Redesigning a minibinder against a DUF3846 protein

The target is a DUF3846 domain-containing protein from Mycolicibacter.

Target sequence: MTDTCISALVLYADSAAIPYPSQLNPDVERYHAIVGGYIESVRLTMPDGTQAAMYVNEEGKLDGLPVNPVATLLVRTLNLHIGKQDIVGTVVIVGVDGCEDADVPGAVVSVVQQLHVELRIAGYVRTLRERGER

Starting minibinder sequence: RLREVIVRSDAPDPRAVGREALRRFRREHPDAPDNALVAFTLRTPGATYEVVALRSGDRLYLRLERLN

Predicted starting complex, target first:
């Protein structure tokens, strides 16, 4: 048994289900398996200064991975200096404690879940209005 | 036990409207599956709202948009 697992948030590009945190061992081999390749780290800074890290596939655009809408919106919402680039493929979000990965902060989970719900609802409303217009 | 979570609202009292939306959802969509999305019009004494509800687990996420 291990007490070394952390709470992480895995976001799939095409999942309709609201993402919830899950337990995982914070090691590079686990991240490689989830992301599907070598990783690069995107730093996330909340307005209150809370820090997190998002691991993404560093070759994801070259490999043609699908856009991850929630991850993309999260990065853009937090005003990160990534510009207009999309985040693609499956990502892993964890907290940061000094130089180590830590439990994903509850505030980050809440923002991701809210963005996911808003994207789902907006898409549904758009679909309803298109059917009503014929 | 299903509980409402207001995601977006232009209602002056979003909790009261949200509770009424939840009651309506339970009555009219008792068999809604996980991840179900439904829309309905909710008439209250103060205003009429377009409600979009997303069920996920024990939560009902609500967008409340005032129509009048």
């Amino acid at each position: 048994m291990t007490d070394t697992c952390i709470s992480a948030l895995v976001l799939y590009a095409d999942s309709a289900a609201i993402p919830y945190p899950s337990q995982l061992n914070p090691d590079v081999e686990r991240y490689h398996a989830i992301v599907g390749g070598y990783i690069e780290s995107v730093r996330l800074t909340m307005p209150d200064g809370t820090q997190a890290a998002m691991y993404v596939n560093e070759e994801g655009k070259l490999d043609g991975l699908p856009v991850n809408p929630v991850a993309t919106l999260l990065v853009r919402t937090l005003n990160l200096h990534i510009g207009k680039q999309d985040i693609v493929g499956t990502v892993v979000i964890v907290g940061v404690d000094g130089c180590e990965d830590a439990d994903v902060p509850g505030a980050v989970v809440s923002v991701v879940q809210q963005l996911h719900v808003e994207l789902r609802i907006a898409g549904y409303v758009r679909t309803l209005r298109e059917r009503g217009e014929r | 036990r299903l509980r409402e979570v207001i995601v977006r609202s232009d209602a002056p009292d979003p909790r009261a409207v949200g509770r009424e939306a939840l009651r309506r959802f339970r009555r009219e969509h008792p068999d809604a599956p996980d991840n179900a999305l439904v829309a309905f019009t909710l008439r209250t004494p103060g205003a009429t709202y377009e409600v979009v509800a997303l069920r996920s687990g024990d939560r009902l996420y609500l967008r409340l948009e005032r129509l009048n």

Every structure and every verdict on binding here is predicted by computer, and none has been measured.

1. The first step puts methionine in place of Leu54 and valine in place of Ser56, both on the binder's third strand. Leu54 rests against the target's Val117 and Arg120, and Ser56 against its Ile18. The calculation favors the pair, and this design becomes the template, the best so far and the basis for further changes. Met54 keeps leucine's partners and also reaches the target's Ile121, while Val56 stays on Ile18. Better hydrophobic packing is a plausible reason, though neither change can be credited alone.

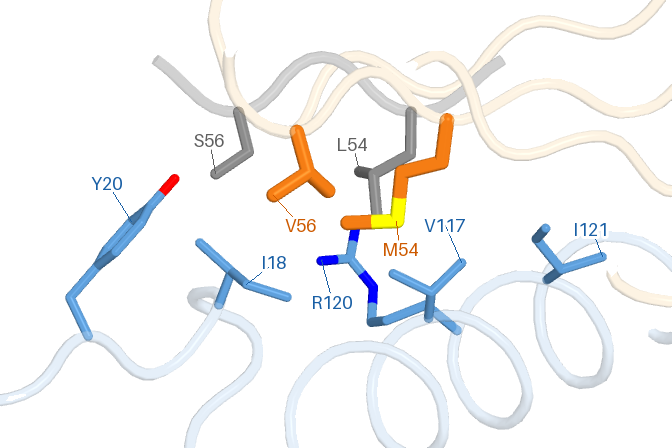
Methionine in place of Leu54 and valine in place of Ser56, with old side chains gray, new ones orange, and the target's Ile18, Tyr20, Val117, Arg120 and Ile121 blue. The close-ups each come from a single predicted structure, whose polar contacts are dashed; the description keeps to bonds found in a majority of the models.

2. In a binder loop, valine goes in place of Asn35 and aspartate in place of Leu37. Asn35 touches the target's Ile18 and hydrogen-bonds to its backbone, while Leu37 lies against the target's Arg120 and Tyr124. The result is computed to be strongly unfavorable, and the template stands. The binder can no longer be placed with confidence. Valine has no side-chain hydrogen bond to offer, and aspartate brings charge to a greasy contact, so either could be responsible.

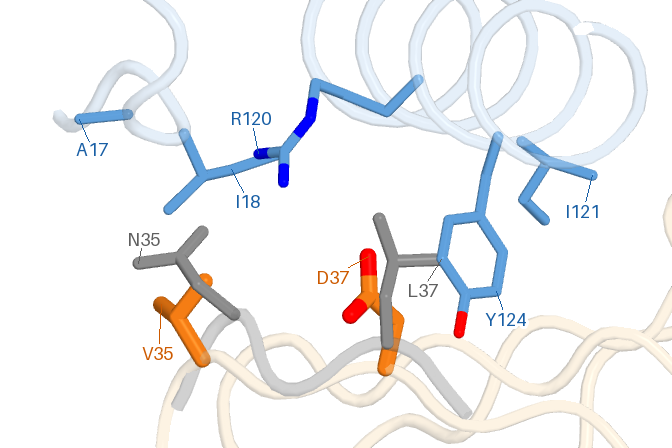
Valine in place of Asn35 and aspartate in place of Leu37, laid onto the earlier pose near the target's Ile18, Arg120 and Tyr124.

3. Threonine comes in place of Arg59, a residue on the binder's fourth strand with no consistent target contact at this stage. The calculation is essentially indifferent, so the template keeps arginine. Thr59 finds no steady partner either, which probably explains why the swap matters so little here.

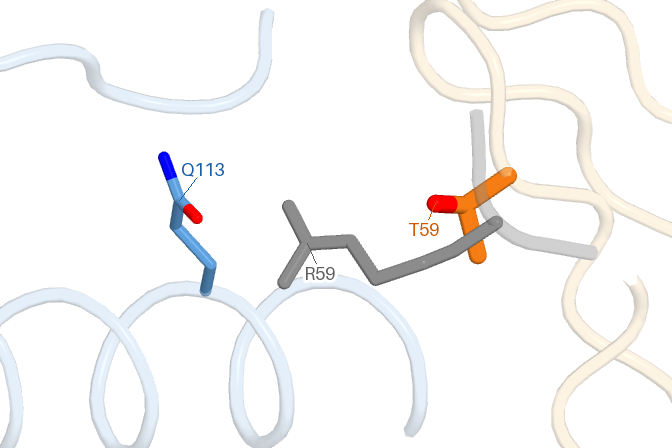
Threonine in place of Arg59, shown with the target's Gln113.

4. Further along that strand, threonine goes in place of Tyr61, which leans on the target's Val117. This change is favored by the calculation and joins the template. Thr61 still touches Val117, adds the target's Ile121 and hydrogen-bonds to its Gln114. With a methyl and a hydroxyl on one short side chain, threonine seems suited to this border between nonpolar and polar surface. Shifts elsewhere may contribute: the binder's Arg8 gains a salt bridge to the target's Glu118, its Glu50 meets the target's Leu128, and its Asn35 switches hydrogen-bonding partner from the target's Ile18 to Arg120.

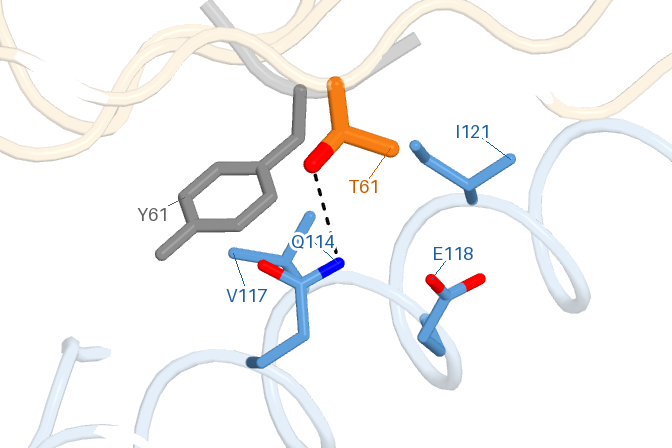
Threonine in place of Tyr61, among the target's Gln114, Val117, Glu118 and Ile121.

5. This step combines phenylalanine in place of Asn35 with leucine in place of Val56. Both old binder residues touch the target's Ile18, and Asn35 also hydrogen-bonds to the target's Arg120. The calculation strongly disfavors the combination, and it is dropped. No reliable bound arrangement emerges. Two larger side chains may crowd the surface around Ile18, but their effects cannot be separated.

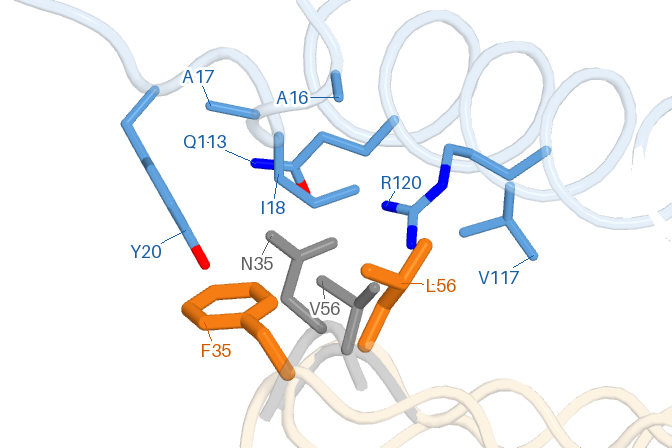
Phenylalanine in place of Asn35 and leucine in place of Val56, overlaid on the earlier pose by the target's Ile18, Tyr20, Gln113 and Arg120.

6. Near the binder's N-terminus, aspartate is tried in place of Arg3, a loop residue with no lasting contact with the target. The change is computed to be about neutral and is not carried forward. Asp3 also stays out of the interface, so the reversed charge is probably too remote to matter.

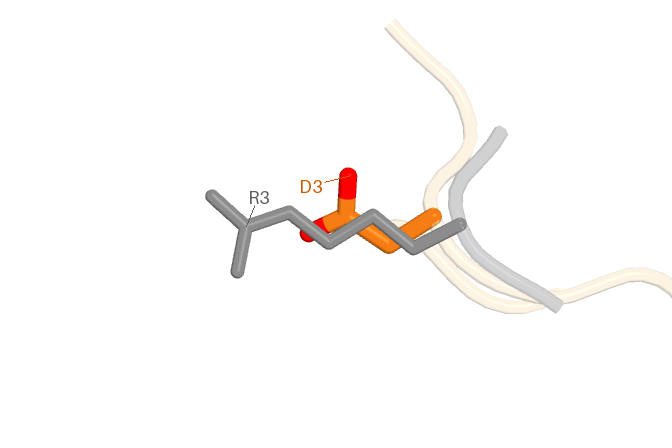
Aspartate in place of Arg3, with no target residue near enough to draw.

7. Isoleucine goes in place of Leu37, the binder loop residue that sits against the target's Tyr124. The swap is heavily disfavored by the calculation, and leucine stays. Ile37 touches both Tyr124 and the target's Arg120, but the binder loses contacts elsewhere, including hydrogen bonds from Asn35 to Arg120 and from Arg59 to the backbone of the target's Ser110. Isoleucine branches closer to the backbone than leucine, which may disturb the loop and the way the binder is seated.

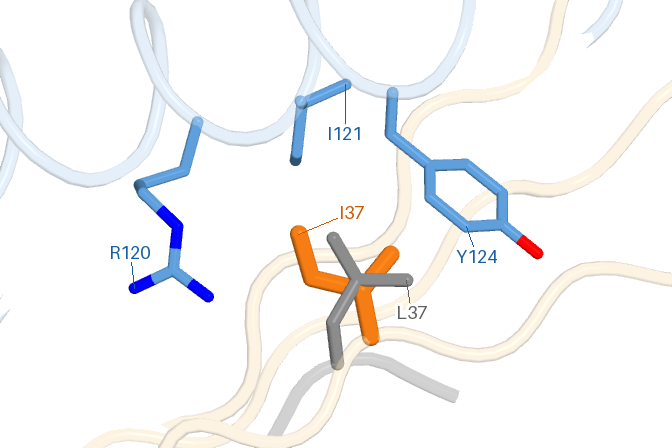
Isoleucine in place of Leu37, beside the target's Arg120, Ile121 and Tyr124.

8. On the binder's fourth strand, lysine comes in place of Glu65, which touches the target's Val125 and forms a salt bridge with its Arg129. This is computed to be very unfavorable, so the template is unchanged. Lys65 only grazes Arg129. The likely cost is trading an attractive pair of charges for two positive ones.

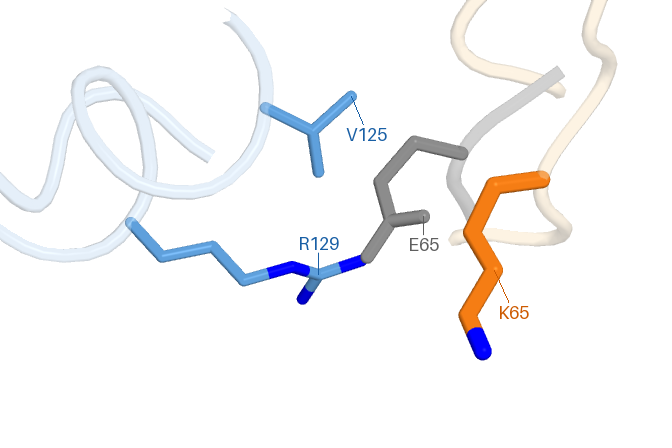
Lysine in place of Glu65, with the target's Val125 and Arg129.

9. Back in the binder's loop, phenylalanine goes in place of Leu37, the neighbor of the target's Tyr124. The calculation disfavors it by a wide margin, and it is set aside. The prediction cannot say with confidence where the binder sits. Aromatic rings often pack well together, but this site may lack room for a rigid ring where leucine fits.

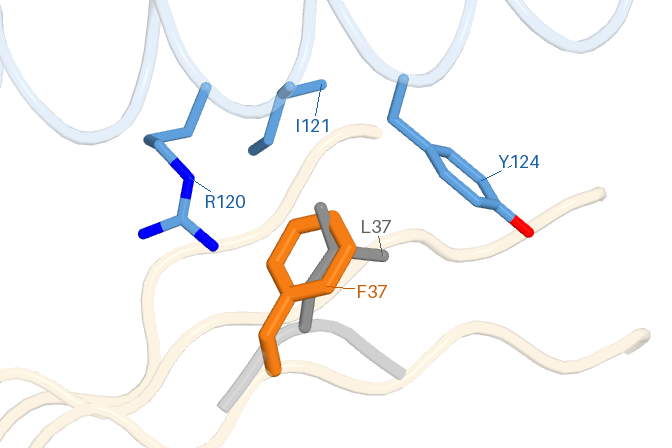
Phenylalanine in place of Leu37, near the target's Arg120, Ile121 and Tyr124.

10. Leucine is tried in place of Ala39, which touches the target's Tyr124 from the binder's second strand. The change is computed to be strongly unfavorable, and alanine remains. No dependable model of the complex results. Alanine's lone methyl group probably lets the tyrosine lie close to the sheet, whereas leucine would hold the two apart.

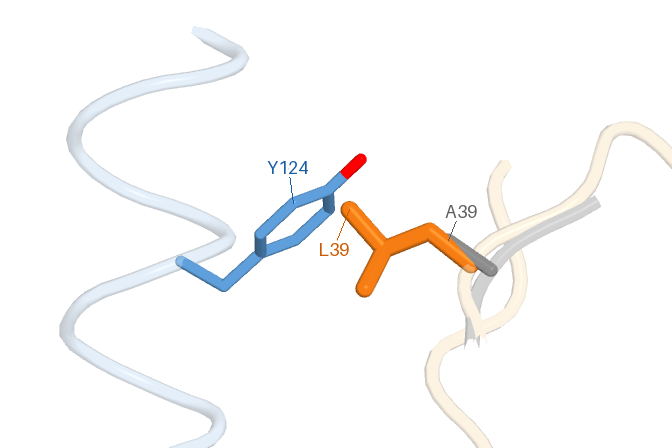
Leucine in place of Ala39, laid onto the earlier pose next to the target's Tyr124.

11. Here the binder takes glutamine in place of Asn35 and serine in place of Val56. Both old residues contact the target's Ile18, with Asn35 also hydrogen-bonded to its Arg120. The pair is sharply disfavored by the calculation and discarded. The binder's position becomes uncertain. Serine was compatible with an interface in the starting design, which casts some suspicion on the longer glutamine, but losing valine's nonpolar surface could matter too.

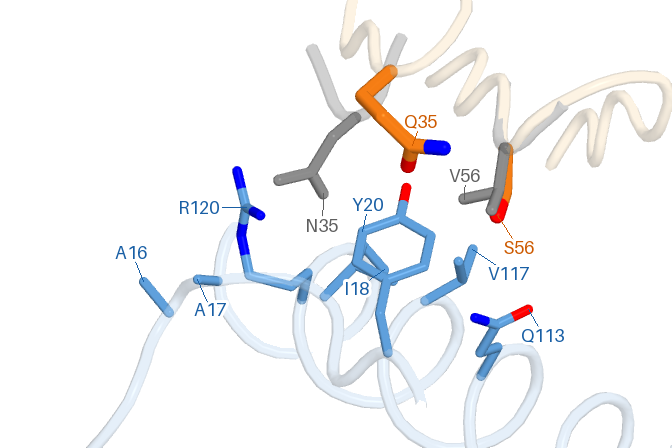
Glutamine in place of Asn35 and serine in place of Val56, overlaid on the earlier pose with the target's Ile18, Tyr20, Gln113 and Arg120.

12. The binder's loop receives isoleucine in place of Asn35 and lysine in place of Leu37. The asparagine engages the target's Ile18 and Arg120, and the leucine its Tyr124. Together the changes are computed to be highly unfavorable, and neither is kept. There is no trustworthy pose to inspect. As in step 2, a branched nonpolar residue at 35 arrives with a charge at 37, and either may be at fault. Lysine could also be repelled by Arg120.

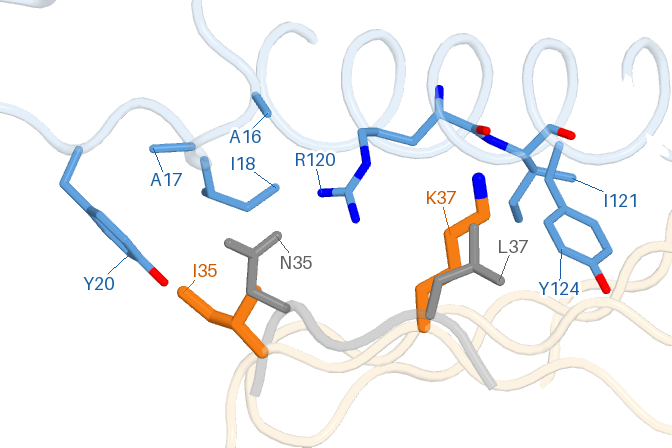
Isoleucine in place of Asn35 and lysine in place of Leu37, set onto the earlier pose near the target's Ile18, Arg120 and Tyr124.

13. Arginine goes in place of Glu65, the binder residue that meets the target's Val125 and pairs with its Arg129. The calculation strongly disfavors this, leaving glutamate in the template. Arg65 puts its positive charge close to that of Arg129, and the salt bridge is gone. Taken with the lysine result, this suggests that a negative charge is what suits position 65.

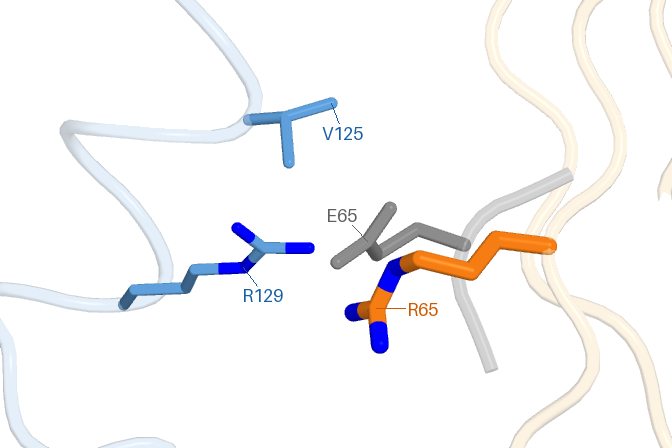
Arginine in place of Glu65, with the target's Val125 and Arg129.

14. Histidine comes in place of Arg59 on the binder's fourth strand. In the current template, this arginine hydrogen-bonds to the target's Gln114 and to the backbone of its Ser110. The outcome is computed to be very unfavorable, and arginine stays. His59 makes no stable contact, probably because it lacks the reach. Threonine was tolerated in step 3, but in that earlier template Arg59 had no steady bonds to lose.

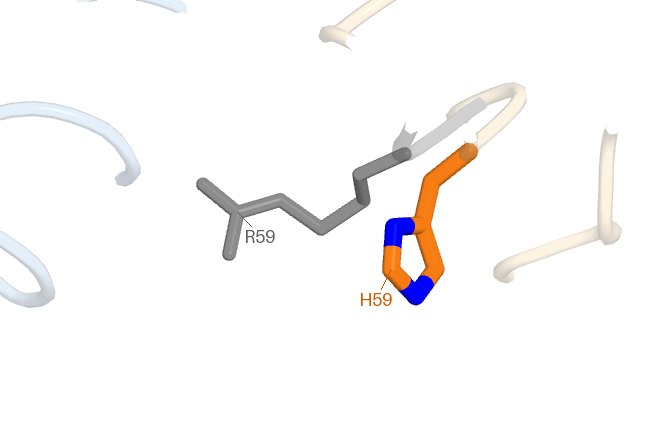
Histidine in place of Arg59, with the old binder laid onto the new pose and no target residue close enough to draw.

15. On the same binder strand, isoleucine goes in place of Arg63, which lies across the target's Ile121 and Val125 and close to its likewise positive Arg129. The change is strongly disfavored by the calculation and is not adopted. The complex is no longer confidently predicted. Removing an apparent repulsion does not pay here, perhaps because arginine's long, flexible stem covers the helix in a way that the stubbier isoleucine cannot.

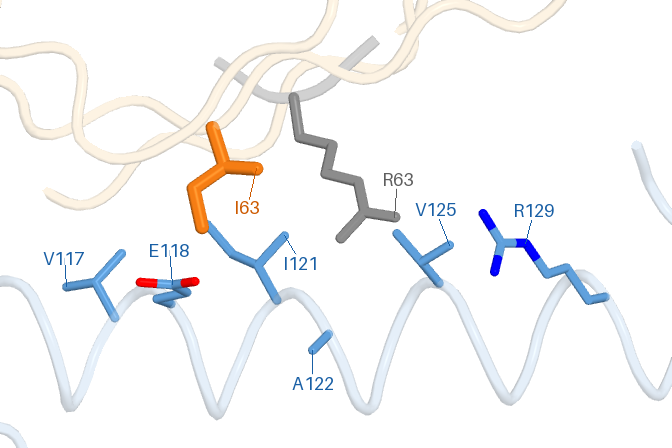
Isoleucine in place of Arg63, with target residues including Ile121, Val125 and Arg129.

16. This step pairs serine in place of Met54 with glutamate in place of Arg63. The binder's Met54 presses on the target's Val117 and Arg120, while its Arg63 covers the target's Ile121 and Val125, near Arg129. The calculation heavily disfavors the pair, so the template holds. No convincing docked position is found. Glutamate could in principle attract Arg129, but both changes remove nonpolar surface from the interface, and either loss might outweigh that.

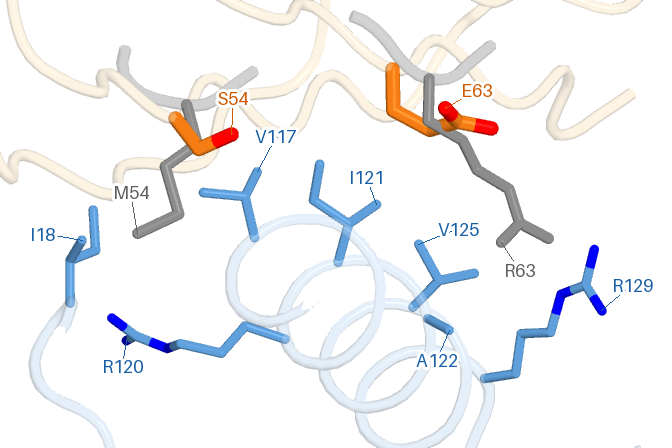
Serine in place of Met54 and glutamate in place of Arg63, along the target's Val117, Arg120, Ile121, Val125 and Arg129.

17. Tyrosine is tried in place of Arg59, the binder's hydrogen-bonding partner for the target's Gln114 and Ser110 backbone. It is computed to be strongly unfavorable and is left out. The binder's placement is again unreliable. As with histidine, a stiff ring probably cannot reproduce the bonds made by arginine's flexible chain and donor-rich tip.

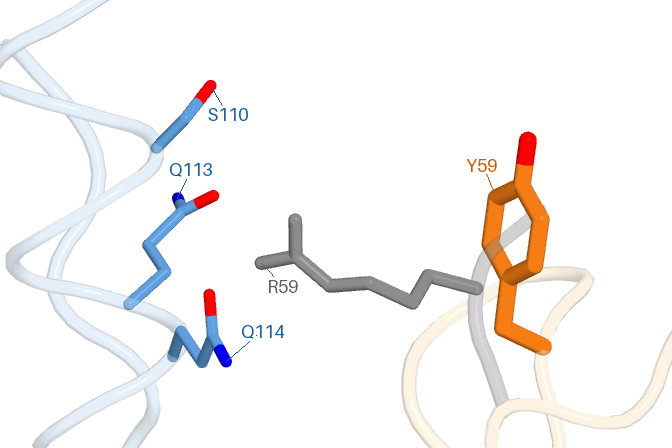
Tyrosine in place of Arg59, near the target's Ser110, Gln113 and Gln114.

18. Glycine goes in place of Asn35, the binder loop residue that touches the target's Ile18 and hydrogen-bonds to its Arg120. The calculation favors this change, and it enters the template. Gly35 gives up the Ile18 contact but bonds to Arg120 through its backbone. Glycine can adopt backbone angles that strain most residues, so it may let the loop settle more comfortably. The contacts alone do not explain the gain.

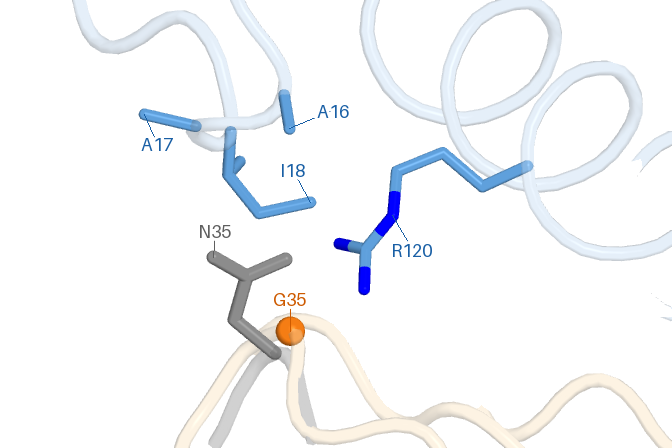
Glycine in place of Asn35, with the target's Ala16, Ala17, Ile18 and Arg120.

The best design overall is the one from step 18, which carries Gly35, Met54, Val56 and Thr61. The calculation strongly favors it over the starting design, and its interface is predicted with confidence.

Final sequence: RLREVIVRSDAPDPRAVGREALRRFRREHPDAPDGALVAFTLRTPGATYEVVAMRVGDRLTLRLERLN

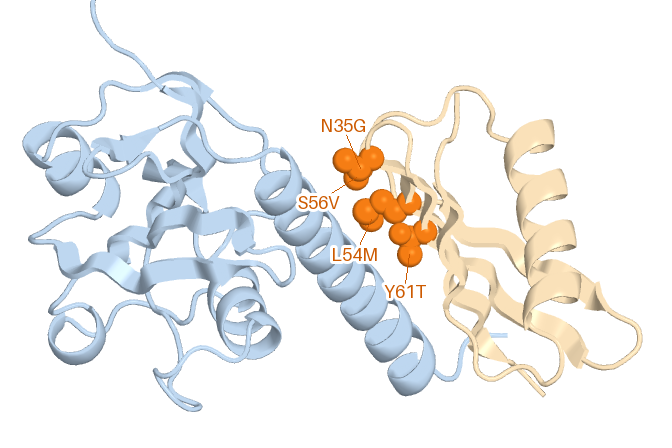
The whole final complex, with the target pale blue, the binder pale orange and the side chains that differ from the start as orange spheres.

Against this target, the predictions favor a binder that lays its sheet along the helical face formed by Val117, Ile121, Tyr124 and Val125, and also reaches the target's Ile18. On the binder, Val52, Met54 and Val56 supply nonpolar side chains, the last two favored as a pair. Position 61 does better with a small threonine, which both packs and hydrogen-bonds, than with tyrosine. Against the target's Tyr124, shape appears to matter closely: the preferred binder residues are leucine at 37 and a small alanine at 39.

Around that core, the predictions favor an acidic residue at binder position 65 for the target's Arg129, and a long hydrogen-bond donor, arginine, at 59 for its Ser110 and Gln114. The binder's Arg8 adds a modelled salt bridge to the target's Glu118, and its Arg63 seems worth keeping for its packing despite the nearby like charge. Glycine is preferred at binder position 35, where the backbone can bond to the target's Arg120. The other replacements there were all disfavored, though each came with a second change.

The binder changes to avoid, by these predictions, are a positive charge at 65, histidine or tyrosine at 59, added bulk at 39, isoleucine or phenylalanine at 37, and a shorter side chain at 63.